# Fitting an antibody to a DUF2922 protein

A methionine on a helix, with a hydrophobic strand surface and a loop nearby, marks this site on a DUF2922 domain-containing protein from Bacillaceae. The binder is an antibody Fv. Every binding outcome here comes from scoring the interface of a predicted structure, so neither structures nor outcomes are measured.

Target sequence: MKTLELQFLTQDNKTVRVAVDEPAEPIDTVKVKNAMAQMLGSGVLVSSSGAALSSVKGARLIEQNITEYTLA

Starting design: VH: QITLKESGPTLVKPTQTLTLTCTFSGFSRSSSLSWDSWIRQPPGKALEWLALILPENMKANNPSLKSRLTVTKDTSKNQVVLTMTNMDPVDTATYYCARSDLLTNSEYWGQGTLVTVSS VL: DIQMTQSPSSLSTSVGDRVTITCRASQGVNKWLAWYQQKPGKAPKLLIYEASKLQSGVASRFSGSGSGTDFTFTISSLQPEDVATYFCQQYYGGSWTFGQGTKLEIK

Computed backbone of the complex, before any changes:
């Protein structure tokens, strides 16, 4: 299972993460950059705590592999 | 097939509160980065954006109406809800919901619902 | 609010003609400008996003250009099915606003 995590900084210098589960691959970094720029440039978005977004921090693709062990 | 449907009252009296629900249905990818928006259009007039909501409860209201508007999202029901207080005859319009995916640039609109505000 | 001034308000022309519609923003909106088509009784349909990018499934006769404050929408060769009202919309700052529309008819 893969997750594309978009990371922003708020005006109070905290990190806000927006997750996109099972993103289309390969990741088109131009589209990601444009989407994040659009979100930031809109000037209307605030985090759940009410702080406005101030800059793009980054983006990452997270792959999680889980191995289950039965312990009898 | 993805569809959006606006539901709620079609006739509202002045001063009452309007509540509209947008229901998203059809095949959905498990994830998208999307803006869900409410837009209205008075008969014969320009479109007016009302509000939007994103994942992580990021949202915005049109500043000229912001004290009257509340937008919420219920992902378990695939619904976005608009509440607009103190309705007036000038608020008579067709109300649309829309979803814009920022990564794919796909955009979907509901058919719209006419809300008439009169005594 | 960013005001969107659209010109002309109405236009009547012939099949095959080139159609040009302009949109001016009262403040810079970078490339965050869209063009919509709306037929009577229907929801708007997105044609152009990011000022100049053609939406998937939209005919190539439609195009957009511009950035900042001055934007142009063009239909290179008008077809009968293009009779509609066309709007610009900025989605840059504060409150997203639409132009008043241009009603396009065929002579």
């Amino acid at each position: 299972m893969k997750t594309l995590e978009l990371q922003f900084l708020t005006q109070d210098n905290k990190t806000v993460r927006v997750a996109v589960d099972e993103p289309a691959e390969p990741i088109d970094t131009v589209k990601v950059k444009n989407a994040m720029a659009q979100m930031l440039g809109s000037g209307v978005l605030v985090s759940s705590s009410g702080a406005a977004l101030s800059s793009v921090k980054g983006a990452r693709l997270i792959e999680q592999n889980i191995t289950e062990y039965t312990l009898a | 097939q993805i569809t959006l449907k606006e539901s709620g009252p079609t006739l509202v009296k002045p001063t009452q509160t309007l509540t509209l629900t947008c229901t998203f249905s059809g095949f959905s990818r498990s994830s998208s980065l999307s803006w869900d928006s409410w837009i209205r259009q008075p008969p014969g007039k320009a479109l007016e954006w009302l509000a939007l909501i994103l994942p992580e409860n990021m949202k915005a209201n049109n500043p000229s109406l912001k004290s009257r508007l509340t937008v919420t999202k219920d992902t378990s029901k695939n619904q976005v809800v608009l509440t607009m207080t103190n309705m007036d005859p000038v608020d008579t319009a067709t109300y649309y919901c829309a979803r814009s995916d920022l990564l794919t640039n796909s955009e979907y609109w509901g058919q719209g619902t006419l809300v008439t505000v009169s005594s | 609010d960013i005001q969107m001034t659209q010109s002309p308000s109405s236009l009547s022309t012939s099949v095959g003609d080139r159609v040009t519609i302009t949109c001016r923003a009262s403040q810079g909106v970078n490339k965050w400008l869209a063009w919509y088509q709306q037929k009577p009784g229907k929801a708007p349909k997105l044609l152009i996003y990011e000022a100049s990018k053609l939406q998937s499934g939209v005919a190539s006769r439609f195009s957009g250009s511009g950035s900042g404050t001055d934007f142009t929408f063009t239909i290179s060769s008008l077809q009968p099915e293009d009779v509609a009202t066309y709007f610009c919309q900025q989605y840059y700052g504060g409150s997203w606003t639409f132009g008043q529309g241009t009603k396009l008819e065929i002579k």

Antibody residues carry the prefix VH or VL and are numbered sequentially along each chain, not by an antibody scheme. Residues without a prefix belong to the target.

At the start, VH Leu33, VH Trp35, VH Leu54 and VH Leu102 surround the target's Met39, while VL meets Gln38 and Ser42. Each mutant is made from, and compared with, the best design so far, called the template.

## 1. VH Ser31His/VL Trp32Ile

VH Ser31 touches Val20 and hydrogen-bonds to the Asp21 backbone, and VL Trp32 rests on Gln38. Predicted binding is unchanged, so the template stays. The histidine bonds to the Asp21 and Glu22 backbones and reaches Pro23, while the isoleucine finds no lasting contact.

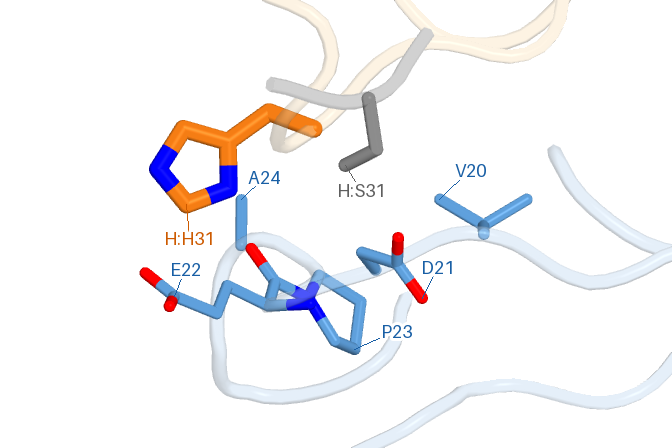
VH Ser31His near target Val20 to Ala24, with the old binder overlaid on the new pose, the old side chain gray, the new one orange and the target residues blue. Only one of the repeated predictions is pictured each time, with dashes for its possible hydrogen bonds; the discussion ignores those that don't recur across predictions.

## 2. VH Glu56Leu/VH Leu102Met

VH Glu56 lies against Val18, and VH Leu102 against Met39. This mutant is inferior by the score. It cannot be placed on the target with confidence, and neither substitution can be blamed alone.

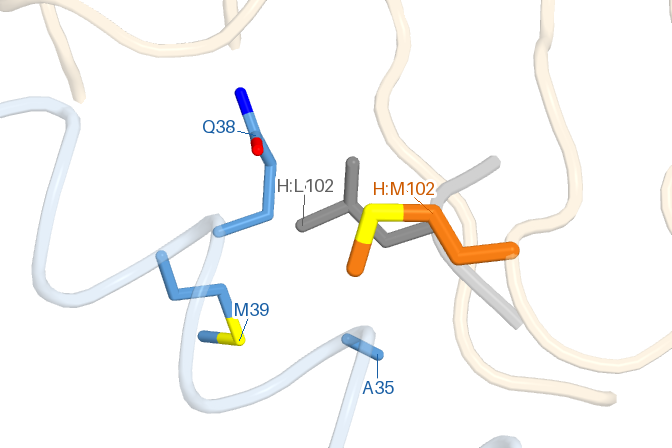
VH Leu102Met beside target Ala35, Gln38 and Met39.

## 3. VL Trp32His

A smaller ring replaces the tryptophan on Gln38. Predicted binding holds level. The histidine makes no steady contact, which suggests that the tryptophan's packing contributes little in this template.

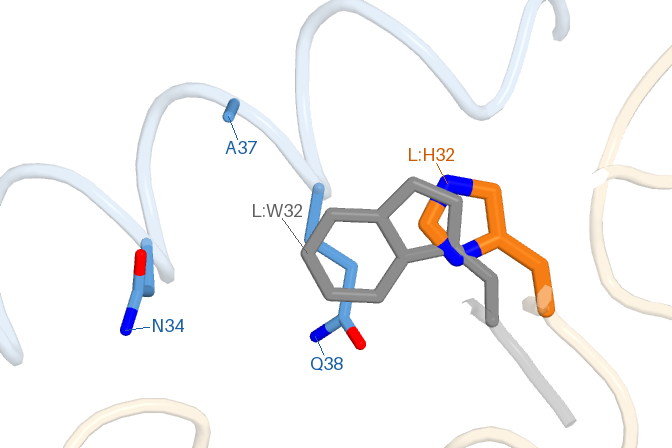
VL Trp32His with target Asn34, Ala37 and Gln38.

## 4. VH Leu102Tyr/VL Gly94Leu

VH Leu102 contacts Met39, and VL Gly94 shares a backbone hydrogen bond with Ser42. Predicted binding is greatly reduced. No reliable pose emerges, so crowding by the larger side chains is only a guess.

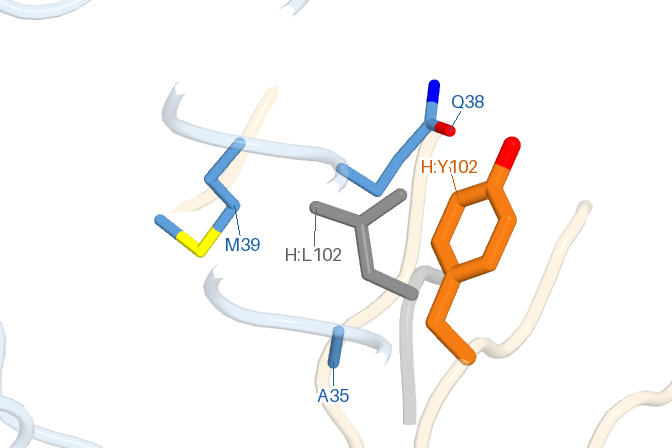
VH Leu102Tyr beside target Ala35, Gln38 and Met39.

## 5. VL Tyr92Phe

VL Tyr92, bonded to Ser42 through its backbone, loses its hydroxyl. The mutant scores about the same as the template. Phenylalanine keeps the bond, as expected of a main-chain interaction.

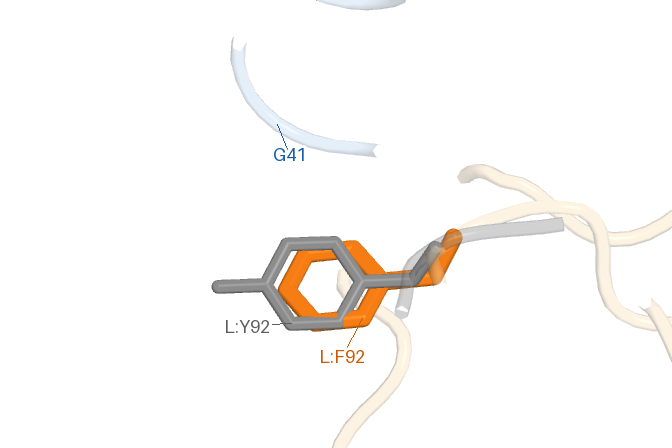
VL Tyr92Phe near target Gly41.

## 6. VH Leu54Ile/VL Trp96Tyr

VH Leu54 touches Met39 and Leu45, while VL Trp96 grazes Ser42. Predicted binding is unchanged. Isoleucine keeps only Leu45, and tyrosine still just brushes Ser42. Preserving aliphatic and aromatic character probably makes the pair tolerable.

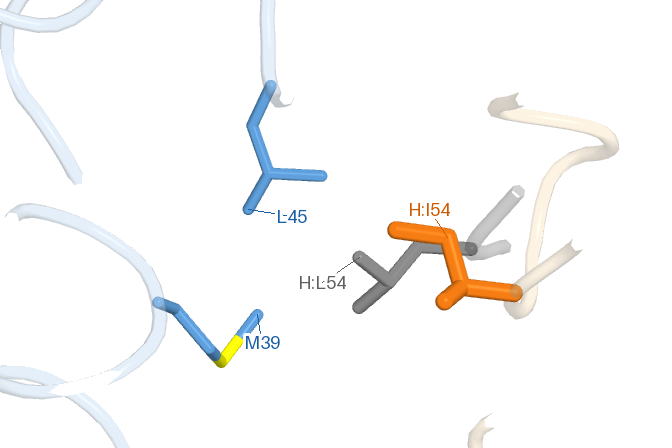
VH Leu54Ile with target Met39 and Leu45.

## 7. VH Leu103Val

VH Leu103, in CDR-H3, bridges Val20 on a strand and Val32 on the helix. Shortening it reduces predicted binding. The pose becomes uncertain, but valine plausibly lacks the reach to fill this hydrophobic gap.

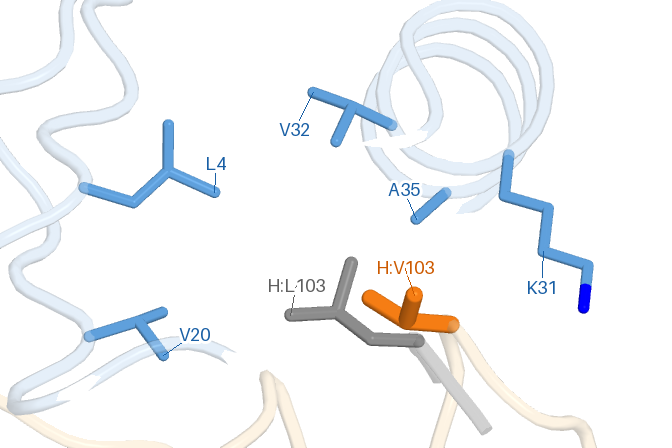
VH Leu103Val among target Leu4, Val20, Lys31, Val32 and Ala35.

## 8. VL Trp96His

VL Trp96, in CDR-L3, only skims Ser42. With histidine, predicted binding is improved, and this mutant becomes the template. The new residue has no steady target contact. Elsewhere, VL Trp32 gains Asn34, while VH Trp35 loses Met39 and VH Leu54 loses Leu45. These contacts do not explain the gain, which may be indirect.

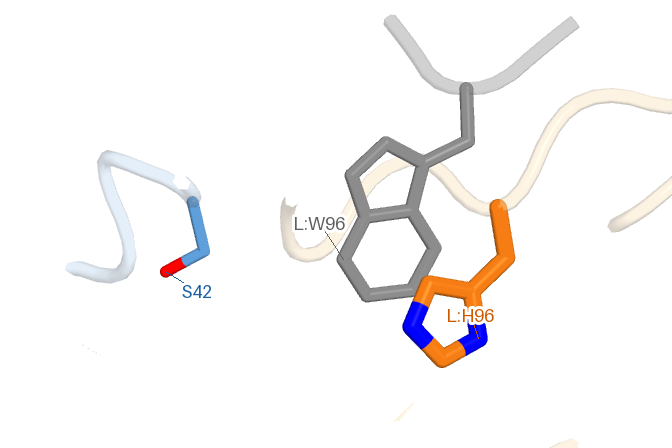
VL Trp96His near target Ser42.

## 9. VH Ser31His

In this template, VH Ser31 rests on Asp21. The substitution leaves predicted binding unchanged and is not kept. Histidine again bonds to the Asp21 and Glu22 backbones and touches Pro23, so added contacts need not mean a better interface.

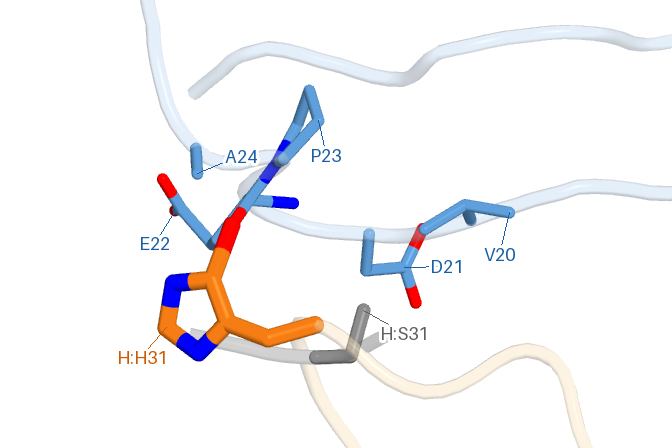
VH Ser31His along target Val20 to Ala24.

## 10. VH Leu54Asp

An acid replaces the CDR-H2 leucine lying on Met39. The mutant is far inferior by the score and has no dependable pose. Since isoleucine is tolerated here, the likely cost is stripping water from a charge to set it against a nonpolar surface.

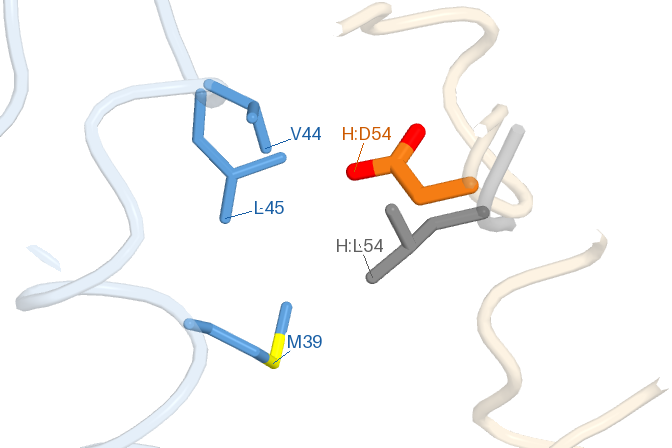
VH Leu54Asp with target Met39, Val44 and Leu45.

## 11. VH Glu56Thr/VH Leu102Glu

VH Glu56 meets Val18, and VH Leu102 covers Ala35 and Met39. Predicted binding is reduced. Threonine retains Val18, but the new glutamate only grazes Ala35 and Gln38. Lost hydrophobic packing on the helix may outweigh contacts gained elsewhere, though neither substitution is isolated.

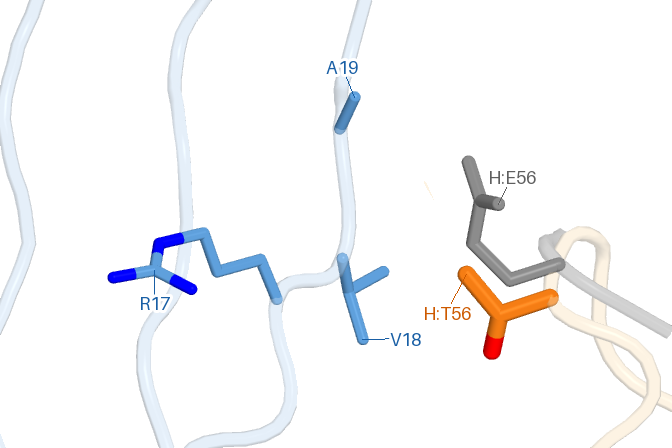
VH Glu56Thr beside target Arg17, Val18 and Ala19.

## 12. VH Ser31Asp/VL Gly93Asp

VH Ser31 contacts Asp21, and VL Gly93 lightly touches Gly41 and Ser42. By the score, the pair is inferior. VL Asp93 keeps those light touches, whereas VH Asp31 loses steady contact. Repulsion from Asp21 and Glu22 could contribute.

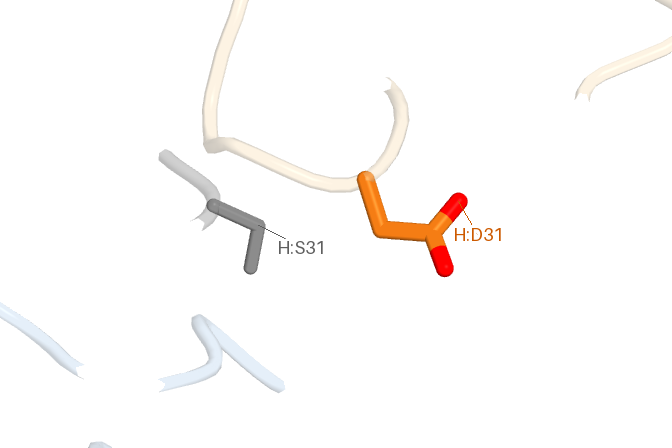
VH Ser31Asp, with the old binder overlaid on the new pose and no target residue close enough to draw.

## 13. VH Arg29Lys/VH Leu102Tyr

VH Arg29 has no stable target contact, while VH Leu102 sits on Ala35 and Met39. The substitutions reduce predicted binding. Lysine is also unengaged, and tyrosine trades Met39 for Gln38. Every mutant replacing VH Leu102 has fared worse, suggesting that leucine suits this spot, although each carries a second substitution.

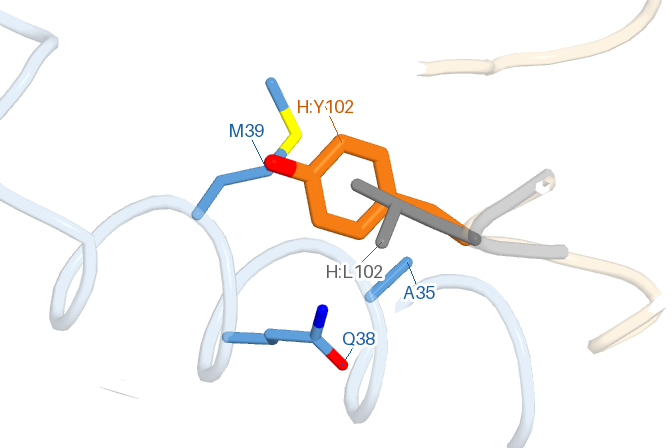
VH Leu102Tyr with target Ala35, Gln38 and Met39.

## 14. VH Ser31Trp/VL Tyr92Gln

VH Ser31 lies against Asp21, and VL Tyr92 against Gly41. This combination is inferior by the score. Tryptophan merely brushes Val20 and glutamine skims Gly41, so looser packing at either position could be responsible.

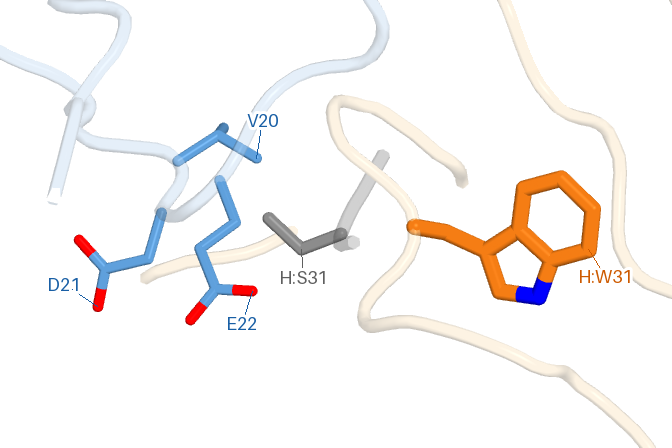
VH Ser31Trp near target Val20, Asp21 and Glu22.

## 15. VH Leu103Asp/VL Tyr91Arg

VH Leu103 touches Val32, and VL Tyr91 leans on Gln38. Predicted binding is reduced. Aspartate meets Lys31 instead, and arginine only grazes Gly41 and Ser42. Losing the leucine's hydrophobic fit is a plausible cause, consistent with mutant 7, but the two effects are not separated.

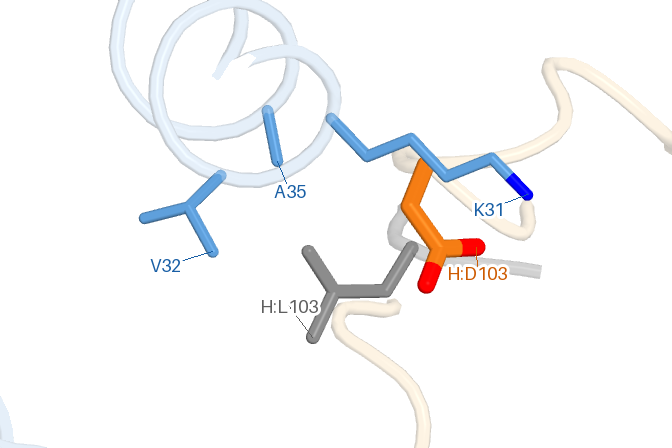
VH Leu103Asp beside target Lys31, Val32 and Ala35.

## 16. VH Trp35Glu/VL Tyr91Thr

Both aromatic residues press on Gln38, and VH Trp35 also meets Ser42. The mutant is superior by the score and becomes the template, retaining VL His96. Glutamate has no steady target contact, while threonine hydrogen-bonds to Gln38. VH Leu54 regains Leu45, VH Pro55 reaches Val18 and VH Ser30 reaches Glu22. Removing two bulky rings may let the loops settle more favorably.

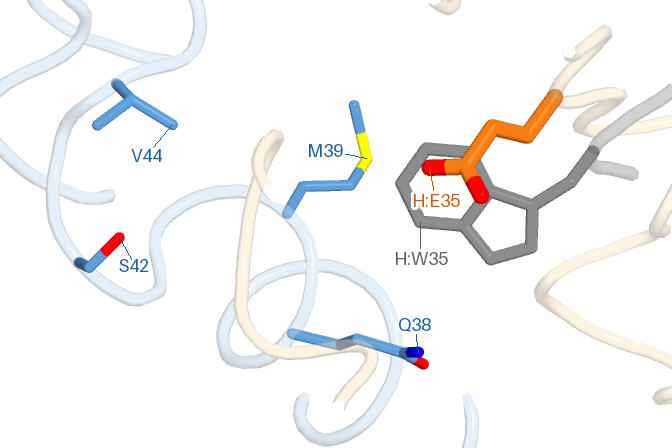
VH Trp35Glu with target Gln38, Met39, Ser42 and Val44.

## 17. VL Thr91Arg/VL Gly94Ile

VL Thr91 hydrogen-bonds to Gln38, and VL Gly94 brushes Met39, Val44 and Leu45. Predicted binding is improved, and both substitutions join the template. Arginine holds no steady contact, while isoleucine lies on Gly43. CDR-H2 exchanges some contacts for new ones with Val16, Val44 and Ser47.

The pair may help by reseating the antibody on the target loop. Similar substitutions appear in mutants 4 and 15, so their effect probably depends on the partner substitution or the template.

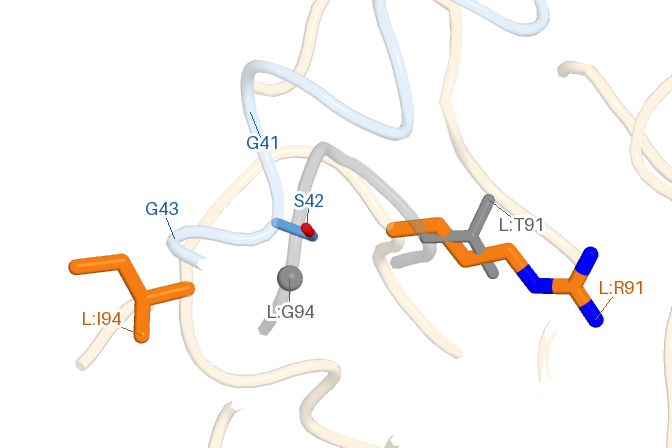
VL Thr91Arg/VL Gly94Ile near target Gly41, Ser42 and Gly43, with the old binder overlaid on the new pose.

## 18. VH Glu56Gly/VL Tyr92His

VH Glu56 lightly touches Arg17 and Val18, as VL Tyr92 does Gly41. Predicted binding is reduced, and the template stays. Glycine makes no steady contact, and histidine bonds to the Gly41 backbone. The pose shifts, parting VH Leu33 from Met39, VH Leu54 from Val44 and VH Pro55 from Val18. New contacts with Leu45 and Gln38 apparently do not compensate.

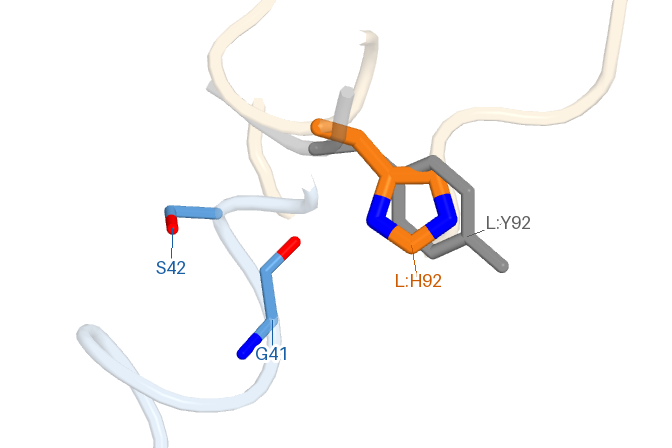
VL Tyr92His near target Gly41 and Ser42, with the old binder overlaid on the new pose.

## The final design and what the target asks for

Mutant 17 is the best overall, with a confidently modelled interface and predicted binding greatly improved over the start. It carries VH Trp35Glu/VL Tyr91Arg/VL Gly94Ile/VL Trp96His.

Final design: VH: QITLKESGPTLVKPTQTLTLTCTFSGFSRSSSLSEDSWIRQPPGKALEWLALILPENMKANNPSLKSRLTVTKDTSKNQVVLTMTNMDPVDTATYYCARSDLLTNSEYWGQGTLVTVSS VL: DIQMTQSPSSLSTSVGDRVTITCRASQGVNKWLAWYQQKPGKAPKLLIYEASKLQSGVASRFSGSGSGTDFTFTISSLQPEDVATYFCQQRYGISHTFGQGTKLEIK

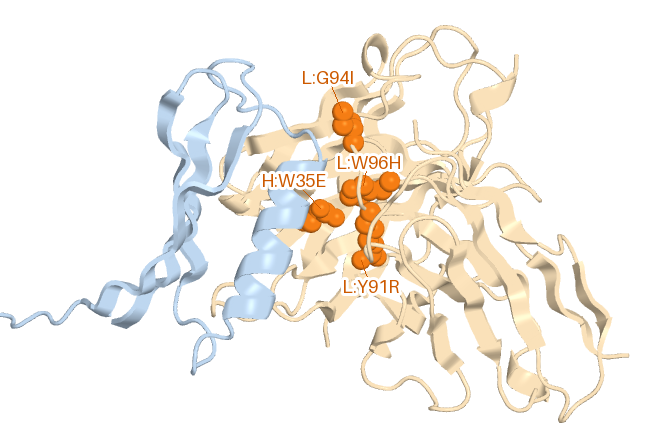
The final complex, with the target pale blue, the binder pale orange and side chains that differ from the start as orange spheres.

The predictions favor an aliphatic core around Met39, supplied by VH Leu33, VH Leu54 and VH Leu102, with VH Leu103 spanning Val20 and Val32. VH Met58 extends this cover to Val16, Val44, Val46 and Leu53. Hydrogen bonds line the rim, from VH Ser31 to Asp21, VH Asn57 to Ser47, VH Lys59 to the Leu45 backbone and VL Lys31 to Asn34.

They also favor histidine at VL 96 and, in the combinations tried, non-aromatic residues at VH 35 and VL 91 with isoleucine at VL 94. Of these, only the isoleucine steadily touches the target, so much of the benefit probably lies in how the loops sit. Histidine is tolerated at VH 31 and VL 32, as is phenylalanine at VL 92.

The clearest things to avoid are an acid at VH 54 and a shorter side chain at VH 103. On the weaker evidence of paired substitutions, the predictions also favor keeping leucine at VH 102 and glutamate at VH 56, and avoiding acidic or very bulky residues at VH 31.